Predicted effects of substitutions in a 70-residue minibinder against a bacterial DNA alkylation repair protein

The target was a DNA alkylation repair protein from Bacteroidota, shown here as a sequence that may be a single domain of it. Proteins of this family are associated with the repair of alkylated DNA bases. All structures and outcomes described here were computed; nothing was measured, and whether any of these designs binds is unknown.

Target sequence: MILPLCFERIQFIPYLDLIEKYSFDSRNFVKKAVNWALRQIGKRNKELGILALHCSQRILLQQHKSAQWIAKDAIRELNDKWN

The site was largely helical. Its nonpolar and aromatic part included Phe12, Tyr15, Leu18, Tyr22, Phe29, Val30, Ala33, Val34, Trp36 and Ala37. Around these lay a strongly basic set, Arg27, Lys32, Arg39, Lys43 and Arg44, with the polar residues Asn28 and Gln40 and the acidic residues Glu8 and Glu77 nearby. A binder for this surface therefore had to cover exposed aromatic rings and also answer a good deal of positive charge.

Starting binder sequence: MSFDERLDRVLEKLENILSLSKEEKMRVIREVRRDLSKKDKIVKIIIAFTLYIMIGEDPEIAKAIAKIAQ

Folding the sequences together gives this model.
């Protein structure tokens, strides 16, 4: 277990909410950091992959170009990884 | 070098961090801290929290990660 101190489903929800909040930030460096965080969290294991995919799907529904790019890229990679 | 290009290099350094030895992880974390020293606080927080989730179980690594967010 690589993440025992940080890995409870409830404890990840506030952090994924933070990531979702900053997906609306159109500054390019924020967009890249948010995308990286989603992909890294979702690649850790299948359970985190499911949570990150659900987060990315919520982000995709936003009518905002930066958020849509973040979400589409993360969904593609996480589906390739786990499916 | 623009800050966007510097961030690209930081994220490239972090791409395979899970496969690195502890000593390499520590070196990469120090390089990331240096490369992000002038960056917006939210980017530093995002990178530090994500790294903590990924590799922060080792107390020495966790301490180094925390310095990124300073």
């Amino acid at each position: 277990m690589i993440l025992p101190l940080c890995f409870e489903r409830i404890q990840f929800i506030p952090y994924l909410d933070l990531i979702e909040k900053y997906s609306f930030d159109s500054r390019n460096f924020v967009k890249k950091a948010v995308n990286w965080a989603l992909r890294q969290i979702g690649k850790r294991n299948k359970e985190l992959g499911i949570l990150a995919l659900h987060c990315s799907q919520r982000i995709l529904l936003q009518q905002h170009k930066s958020a849509q790019w973040i979400a589409k890229d993360a969904i593609r990679e996480l589906n390739d990884k786990w499916n | 070098m623009s800050f966007d290009e510097r961030l690209d290099r930081v994220l490239e350094k972090l791409e395979n961090i899970l496969s690195l030895s502890k000593e390499e992880k520590m070196r990469v974390i120090r390089e990331v801290r240096r490369d992000l020293s002038k960056k917006d606080k939210i980017v530093k927080i995002i990178i530090a929290f994500t790294l903590y989730i990924m590799i922060g179980e080792d107390p020495e690594i966790a301490k180094a990660i925390a310095k990124i967010a300073q």

In the starting model, the binder used its first and third helices. On the first, Phe3 and Leu7 lay against target Phe29, Asp4 hydrogen-bonded to Asn28, Asp8 formed a salt bridge with Lys32, and Leu11 and Leu14 covered Trp36. On the third, Ile42, Val43, Ile46, Ile47, Phe49, Thr50, Leu51, Ile53 and Met54 ran across the nonpolar surface, with Thr50 also hydrogen-bonded to Tyr15. In the loop before that helix, Asp40 paired with Arg27. This design was the first incumbent.

The first design carried Leu11→Ile/Phe49→Met/Met54→Glu. It is expected to be a weaker binder than the incumbent, which was kept. Ile11, on the first helix, held the same contacts with Lys32 and Trp36 as leucine had. Met49, on the third helix, still touched Tyr15 and also reached Leu18. At position 54, methionine had rested against Trp36 and Gln40; glutamate kept only Gln40, while its backbone gained a hydrogen bond to Arg44. A charged side chain is a poor replacement for a nonpolar one beside tryptophan, which may have contributed, but the three substitutions were not separated.

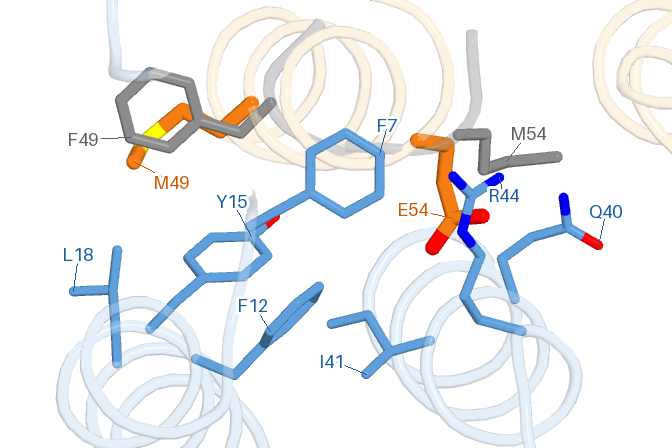
Close-up of Met54→Glu and Phe49→Met, with the old side chains in gray, the new ones in orange and target residues including Tyr15, Leu18, Gln40 and Arg44 in blue. Only one of the repeated predictions is pictured each time, with dashes for its possible hydrogen bonds; the text follows the consensus of the predictions, so the two can differ.

The next design changed one residue, Leu11→Val. The modelled interface deteriorated, and the incumbent stayed in place. Leu11 had touched both Lys32 and Trp36; the shorter valine kept Trp36 but lost Lys32. Elsewhere, binder Glu15 gained a salt bridge with Arg39, which evidently did not offset the change in the prediction. The smaller side chain probably covered less of the target here.

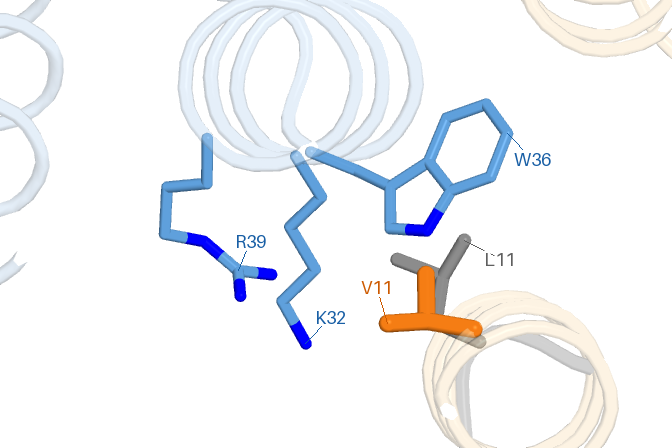
Close-up of Leu11→Val near target residues Lys32, Trp36 and Arg39.

Leu7→Ala, also on the first helix, was then tested alone. This design is expected to be a stronger binder, and it became the new incumbent. Both leucine and alanine touched Phe29, but with alanine in place the neighboring Arg6, Val10 and Leu11 made contact with that ring as well. The salt bridge between binder Asp40 and target Arg27 was lost, so the predicted gain came in spite of a missing charge pair. A plausible reading is that the smaller side chain left room for its neighbors around the phenylalanine.

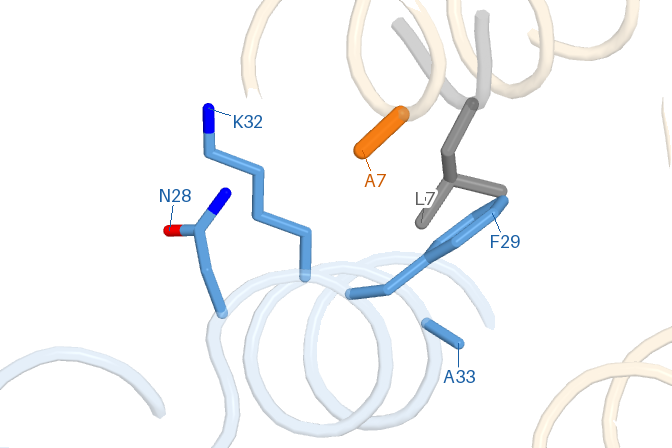
Close-up of Leu7→Ala near target residues Asn28, Phe29, Lys32 and Ala33.

With Ala7 carried forward, Glu15→Ile was tried as a single substitution. It is expected to be a far weaker binder, so the incumbent was retained. Glu15, further along the first helix, had formed salt bridges with Arg39 and Lys43, and its backbone had hydrogen-bonded to Gln40, although its charge also sat close to that of target Glu77. Ile15 made no lasting contact with the target, and Leu11 lost its contacts with Phe29 and Ala33. The likely cause is that isoleucine has no negative charge to offer two basic residues.

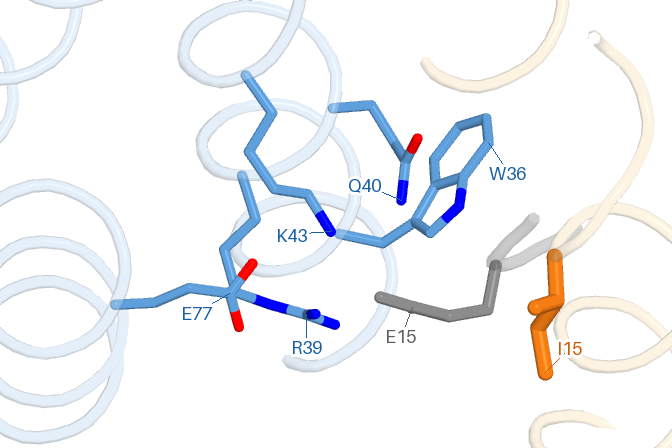
Close-up of Glu15→Ile near target residues Trp36, Arg39, Gln40, Lys43 and Glu77.

Asp4→Asn/Arg6→His/Ala7→Asp altered three residues near the start of the first helix. The modelled interface was worse than the incumbent's, and none of the three was kept. Asp4 had hydrogen-bonded to Asn28, whereas Asn4 made only marginal contact with it. Arg6 had touched Phe29, but His6 reached nothing consistently. Asp7 stayed against Phe29, where a charged group is probably less suitable than a small nonpolar one. Asp40 regained its salt bridge with Arg27, yet the prediction still fell. How much each substitution contributed cannot be told.

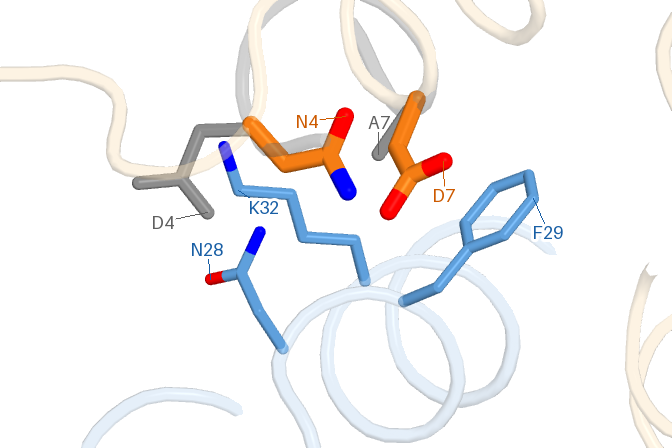
Close-up of Ala7→Asp and Asp4→Asn near target residues Asn28, Phe29 and Lys32.

The following design combined Ala7→Tyr/Glu15→Ile/Ile53→Met. It is expected to bind far more weakly, and the incumbent was unchanged. Tyr7 appeared productive by itself: it touched Phe29, Lys32 and Ala33, and its side chain hydrogen-bonded to the backbone of Ala33. However, Arg6, Val10 and Leu11 all lost their contacts with Phe29. Met53, on the third helix, kept Phe12 but not Tyr15. Ile15 again gave up the salt bridges to Arg39 and Lys43, and since that substitution alone had already been predicted to be very costly, it could account for much of the drop.

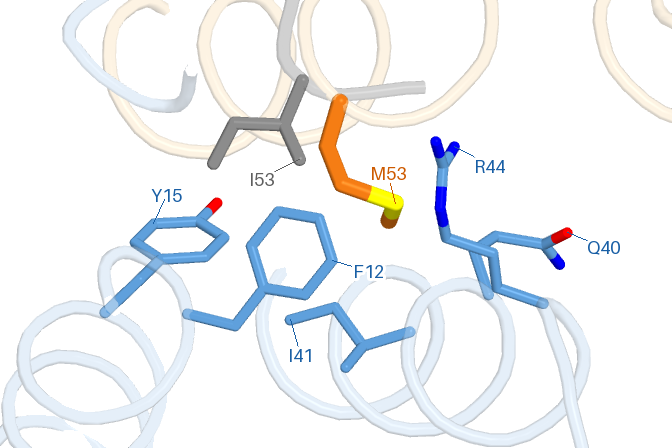
Close-up of Ile53→Met near target residues Phe12, Tyr15, Gln40, Ile41 and Arg44.

Leu14→His was examined alone, in the middle of the first helix. A far weaker binder is expected, and the leucine was retained. In the incumbent, Leu14 lay against Trp36. The modelling did not settle on a reliable placement for the histidine variant, so its new contacts cannot be described. Loss of the nonpolar contact between leucine and tryptophan is a reasonable explanation, but only an inference.

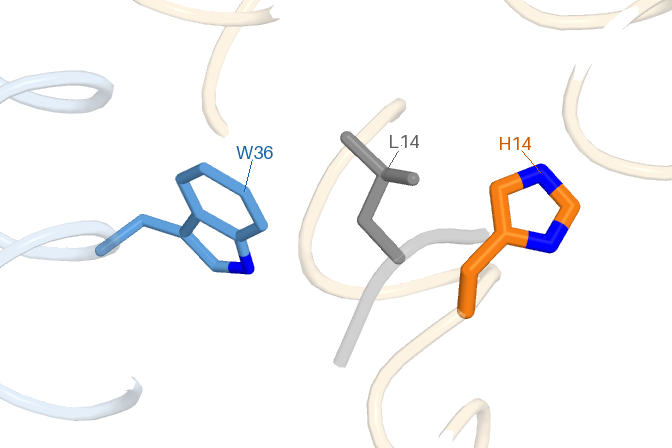
Close-up of Leu14→His near target Trp36, with the variant laid onto the earlier design's pose.

Asp4→Ser/Leu14→Pro/Glu57→Asp came next. The modelled interface deteriorated severely, leaving the incumbent in place. Before the changes, Asp4 hydrogen-bonded to Asn28, Leu14 covered Trp36, and Glu57, in the loop after the third helix, formed a salt bridge with Arg44. None of the replacements could be placed with confidence. Proline tends to disrupt helices, so its position within the first helix is a likely problem, though the other two substitutions were present as well.

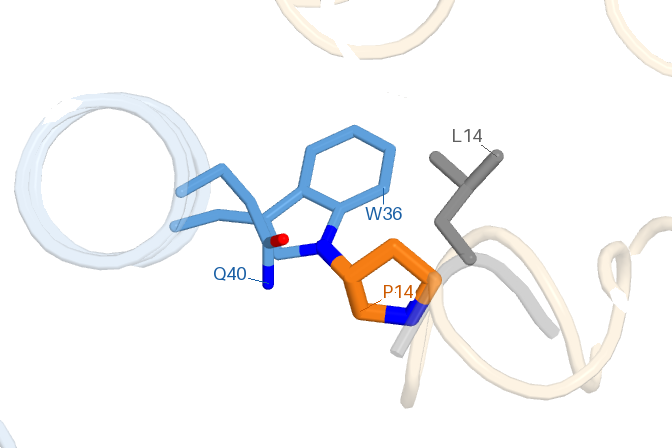
Close-up of Leu14→Pro near target residues Trp36 and Gln40.

Leu11→Trp/Glu15→Asn/Leu51→Ile was tested against the same incumbent. It is expected to be a far weaker binder and was not carried forward. Trp11 touched the same residues as leucine had: Phe29, Lys32, Ala33 and Trp36. Asn15 lost all of glutamate's target contacts, including the salt bridges with Arg39 and Lys43; as a neutral residue it could not replace them. Ile51 had only slight contact with Trp36, which Leu51 had covered. The binder also shifted on the target, and Asp4 lost its hydrogen bond to Asn28, so the effects cannot be divided among the substitutions.

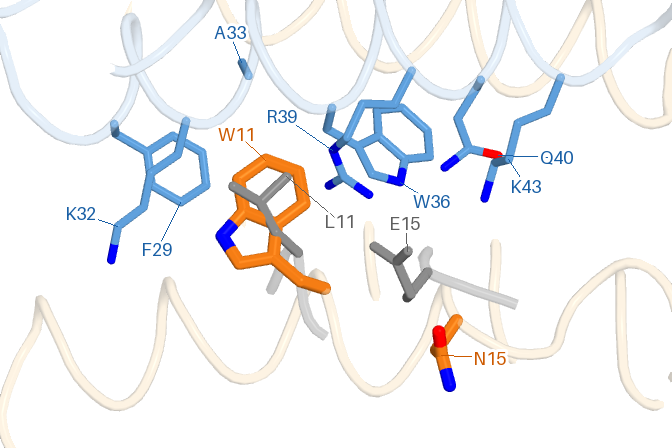
Close-up of Leu11→Trp and Glu15→Asn near target residues including Phe29, Lys32, Trp36, Arg39 and Lys43.

Three nonpolar residues were exchanged for larger ones in Val10→Met/Ile42→Trp/Ile47→Phe. This design is expected to bind more weakly than the incumbent, which remained. The new side chains kept the old contacts: Met10 with Phe29, Trp42 with Tyr22 and Val30, and Phe47 with Trp36, adding Phe29 and Ala33. The losses were elsewhere, with Asp4 no longer bonded to Asn28 and both Arg6 and Leu11 away from Phe29. The added bulk may have disturbed these neighbors, but the contacts do not show which substitution was responsible.

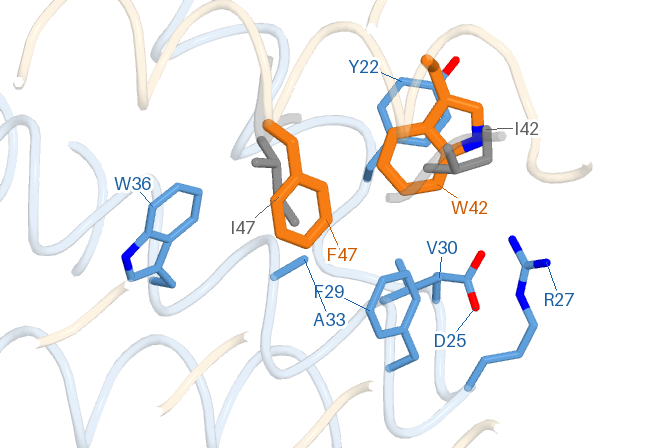
Close-up of Ile42→Trp and Ile47→Phe near target residues including Tyr22, Phe29, Val30, Ala33 and Trp36.

Leu14→Phe/Phe49→Ile/Glu57→Arg followed. The prediction was for a far weaker binder, and the incumbent stood. Leu14 had covered Trp36, Phe49 had rested on Tyr15, and Glu57 had paired with Arg44. No dependable placement was obtained for the new residues. Arginine at position 57 would put positive charge near a basic target residue, a likely penalty, but the share due to each substitution is unknown.

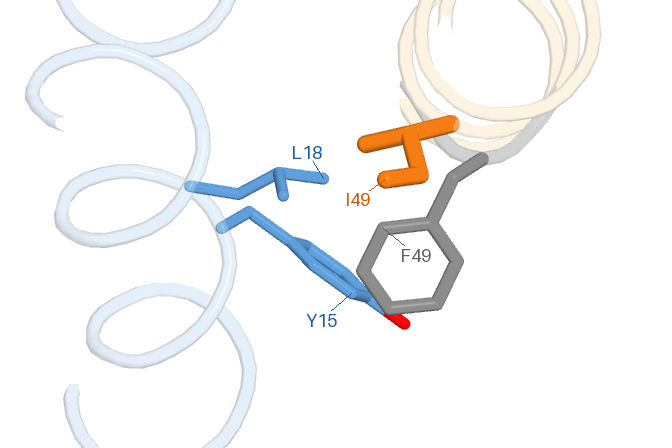
Close-up of Phe49→Ile near target residues Tyr15 and Leu18.

The next design, Leu11→Val/Glu12→Ser/Phe49→His, is expected to be a stronger binder, and all three substitutions passed into a new incumbent alongside Ala7. Val11 kept Lys32 and Trp36 but gave up leucine's contacts with Phe29 and Ala33. Position 12 had no lasting target contact before or after. His49 stayed against Tyr15, as phenylalanine had, and Ile46 gained a contact with Tyr22. Leu11→Val had looked unfavorable alone when residue 7 was still leucine, so its effect may depend on its surroundings. The contacts do not reveal which substitution, or which combination, produced the predicted gain.

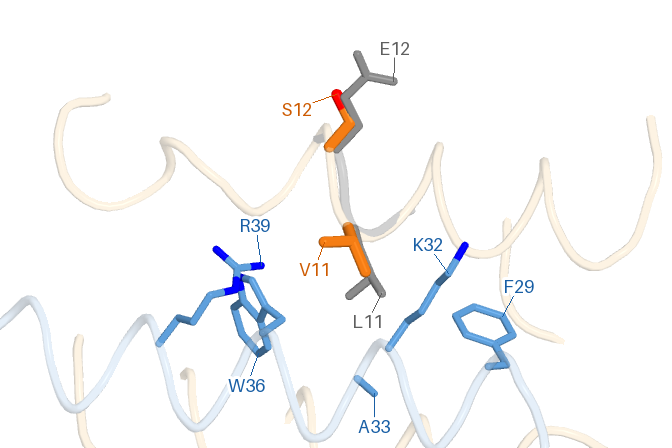
Close-up of Leu11→Val and Glu12→Ser near target residues Phe29, Lys32, Ala33, Trp36 and Arg39.

Against this incumbent, Glu15→Ile/Lys39→Glu/Ile53→Met was tested. The modelled interface was worse, and the substitutions were dropped. Ile15 grazed Trp36 and Gln40 but lost the salt bridges with Arg39 and Lys43, again a probable cost of removing the negative charge. Glu39, in the loop, newly touched Phe29, and Met53 kept Phe12 and Tyr15 while adding Gln11. Asp40 exchanged its contact with Phe29 for a salt bridge with Arg27. These gains did not rescue the prediction.

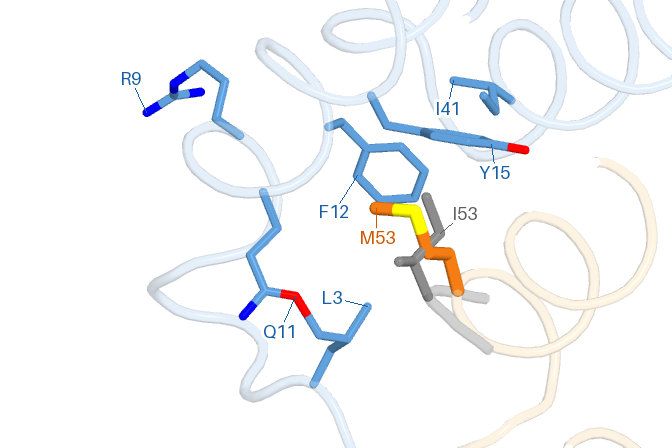
Close-up of Ile53→Met near target residues including Arg9, Gln11, Phe12, Tyr15 and Ile41.

Asp40→Leu, a single loop substitution, is expected to give a weaker binder, and aspartate was kept. Asp40 had rested against Phe29; Leu40 instead lay against Arg27, where a nonpolar side chain is probably a poor partner for the charge. Met54 gained Trp36 and Ala7 gained Lys32, but the backbone hydrogen bond from Glu15 to Gln40 disappeared, as did the contacts of Ile42 with Val30 and Ile46 with Tyr22.

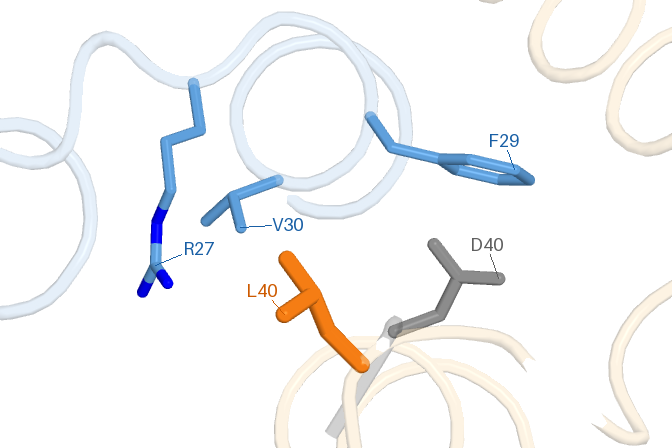
Close-up of Asp40→Leu near target residues Arg27, Phe29 and Val30.

Ile53→Met was next tried alone. The design is expected to bind about as well as the incumbent, which was left as it was. Isoleucine touched Phe12 and Tyr15; methionine kept both and added Gln11. Both side chains are nonpolar, which probably explains why the exchange was tolerated.

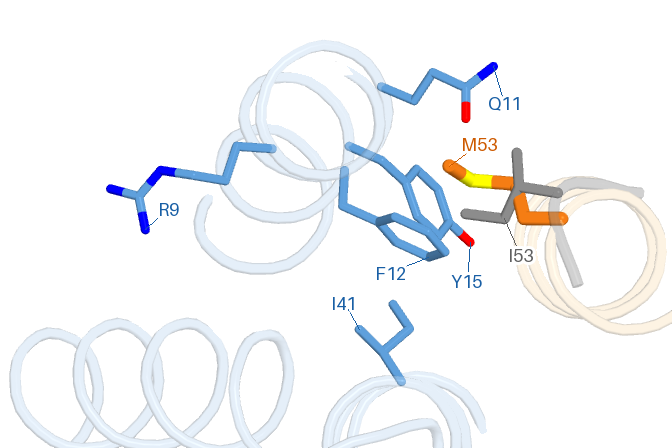
Close-up of Ile53→Met near target residues Arg9, Gln11, Phe12, Tyr15 and Ile41.

In the loop before the third helix, Leu36→Arg was tested. The predicted binding weakened greatly, and leucine was retained. Leu36 had lain against Phe29. The arginine variant had no trustworthy modelled position, so its contacts remain unknown; replacing a nonpolar side chain with a charged one beside phenylalanine is the likeliest difficulty.

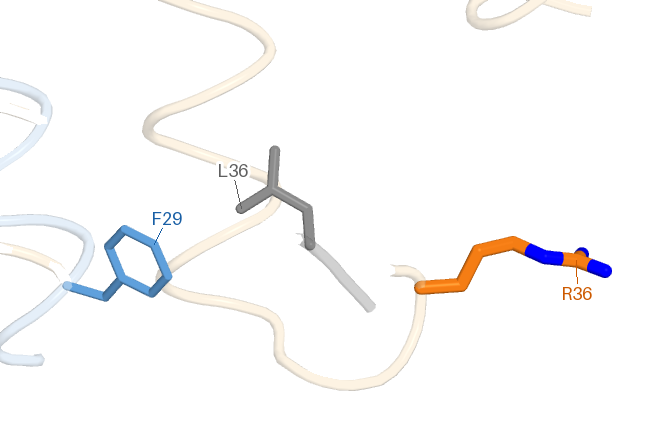
Close-up of Leu36→Arg near target Phe29, with the variant laid onto the earlier design's pose.

Tyr52→Leu, on the third helix, left the predicted binding essentially unchanged, and the incumbent kept its tyrosine. Neither residue made a lasting contact with the target, which fits the neutral result.

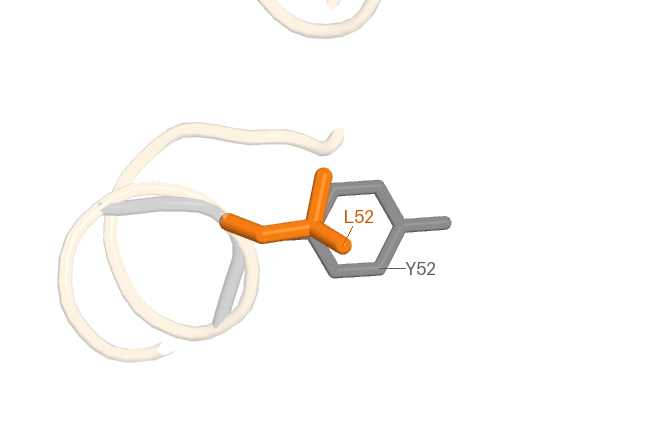
Close-up of Tyr52→Leu, where no target residue is close enough to be drawn.

The last design carried Arg6→Tyr on the first helix. It is expected to be a far weaker binder, and the incumbent was unchanged. Tyr6 still touched Phe29, Ala7 gained Lys32, and Asp40 recovered its salt bridge with Arg27 while leaving Phe29. These contacts do not explain so large a predicted loss.

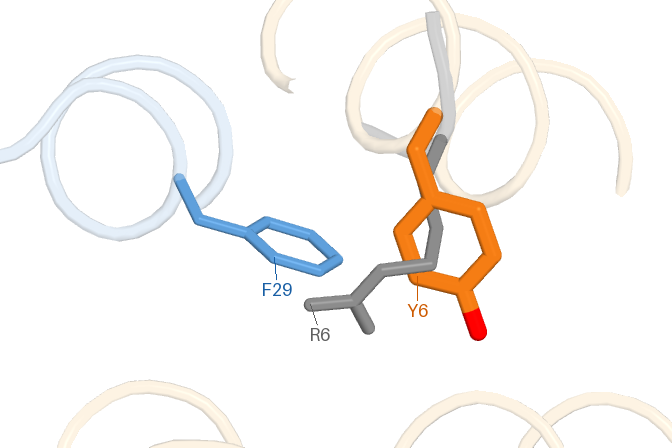
Close-up of Arg6→Tyr near target Phe29.

The best design overall was therefore the one reached with Leu11→Val/Glu12→Ser/Phe49→His on top of Leu7→Ala. It is predicted to be a far stronger binder than the starting design, and its modelled interface was confident.

Final binder sequence: MSFDERADRVVSKLENILSLSKEEKMRVIREVRRDLSKKDKIVKIIIAHTLYIMIGEDPEIAKAIAKIAQ

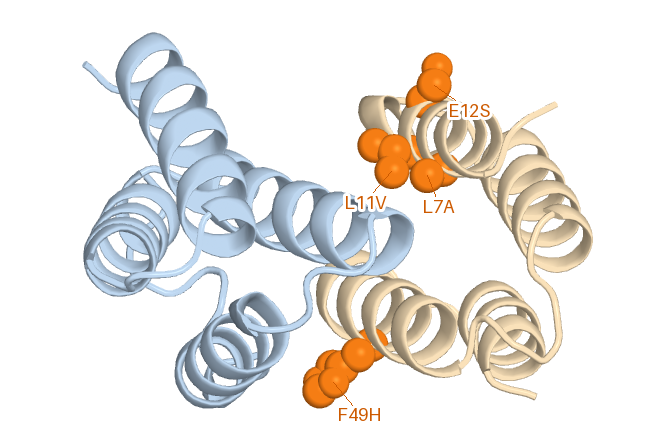
The whole final complex, with the target in pale blue, the binder in pale orange and the side chains that differ from the start as orange spheres.

Taken together, the predictions favor a binder that surrounds target Phe29 and Trp36 with well-fitted nonpolar side chains and places negative charge near the basic residues. On the first helix, alanine at position 7 was preferred to leucine in a direct comparison, while aspartate and tyrosine there appeared only in weaker combinations. Leucine at position 14 should be kept against Trp36: histidine alone was predicted to be very harmful, and proline and phenylalanine occurred in combinations that also fared badly. Glutamate at position 15 suits Arg39 and Lys43; isoleucine alone was strongly disfavored, and asparagine did poorly in company. Arginine at position 6 is also favored, for reasons the contacts leave open.

In the loop, the predictions favor leucine at position 36, facing Phe29, and aspartate at position 40. The salt bridge from Asp40 to Arg27 should not be pursued for its own sake, since it returned in several weaker designs and was absent from the best. On the third helix, nonpolar residues at positions 42, 43, 46, 47, 51 and 53 cover the target's nonpolar surface; position 53 accepted either isoleucine or methionine, and position 52 appeared free to vary. Valine at 11 and histidine at 49 belong to the best design, but their separate value is unresolved. The main things to avoid are losing the negative charge at 15, putting charge where leucine meets Phe29, and assuming that a larger side chain or an extra contact will improve predicted binding.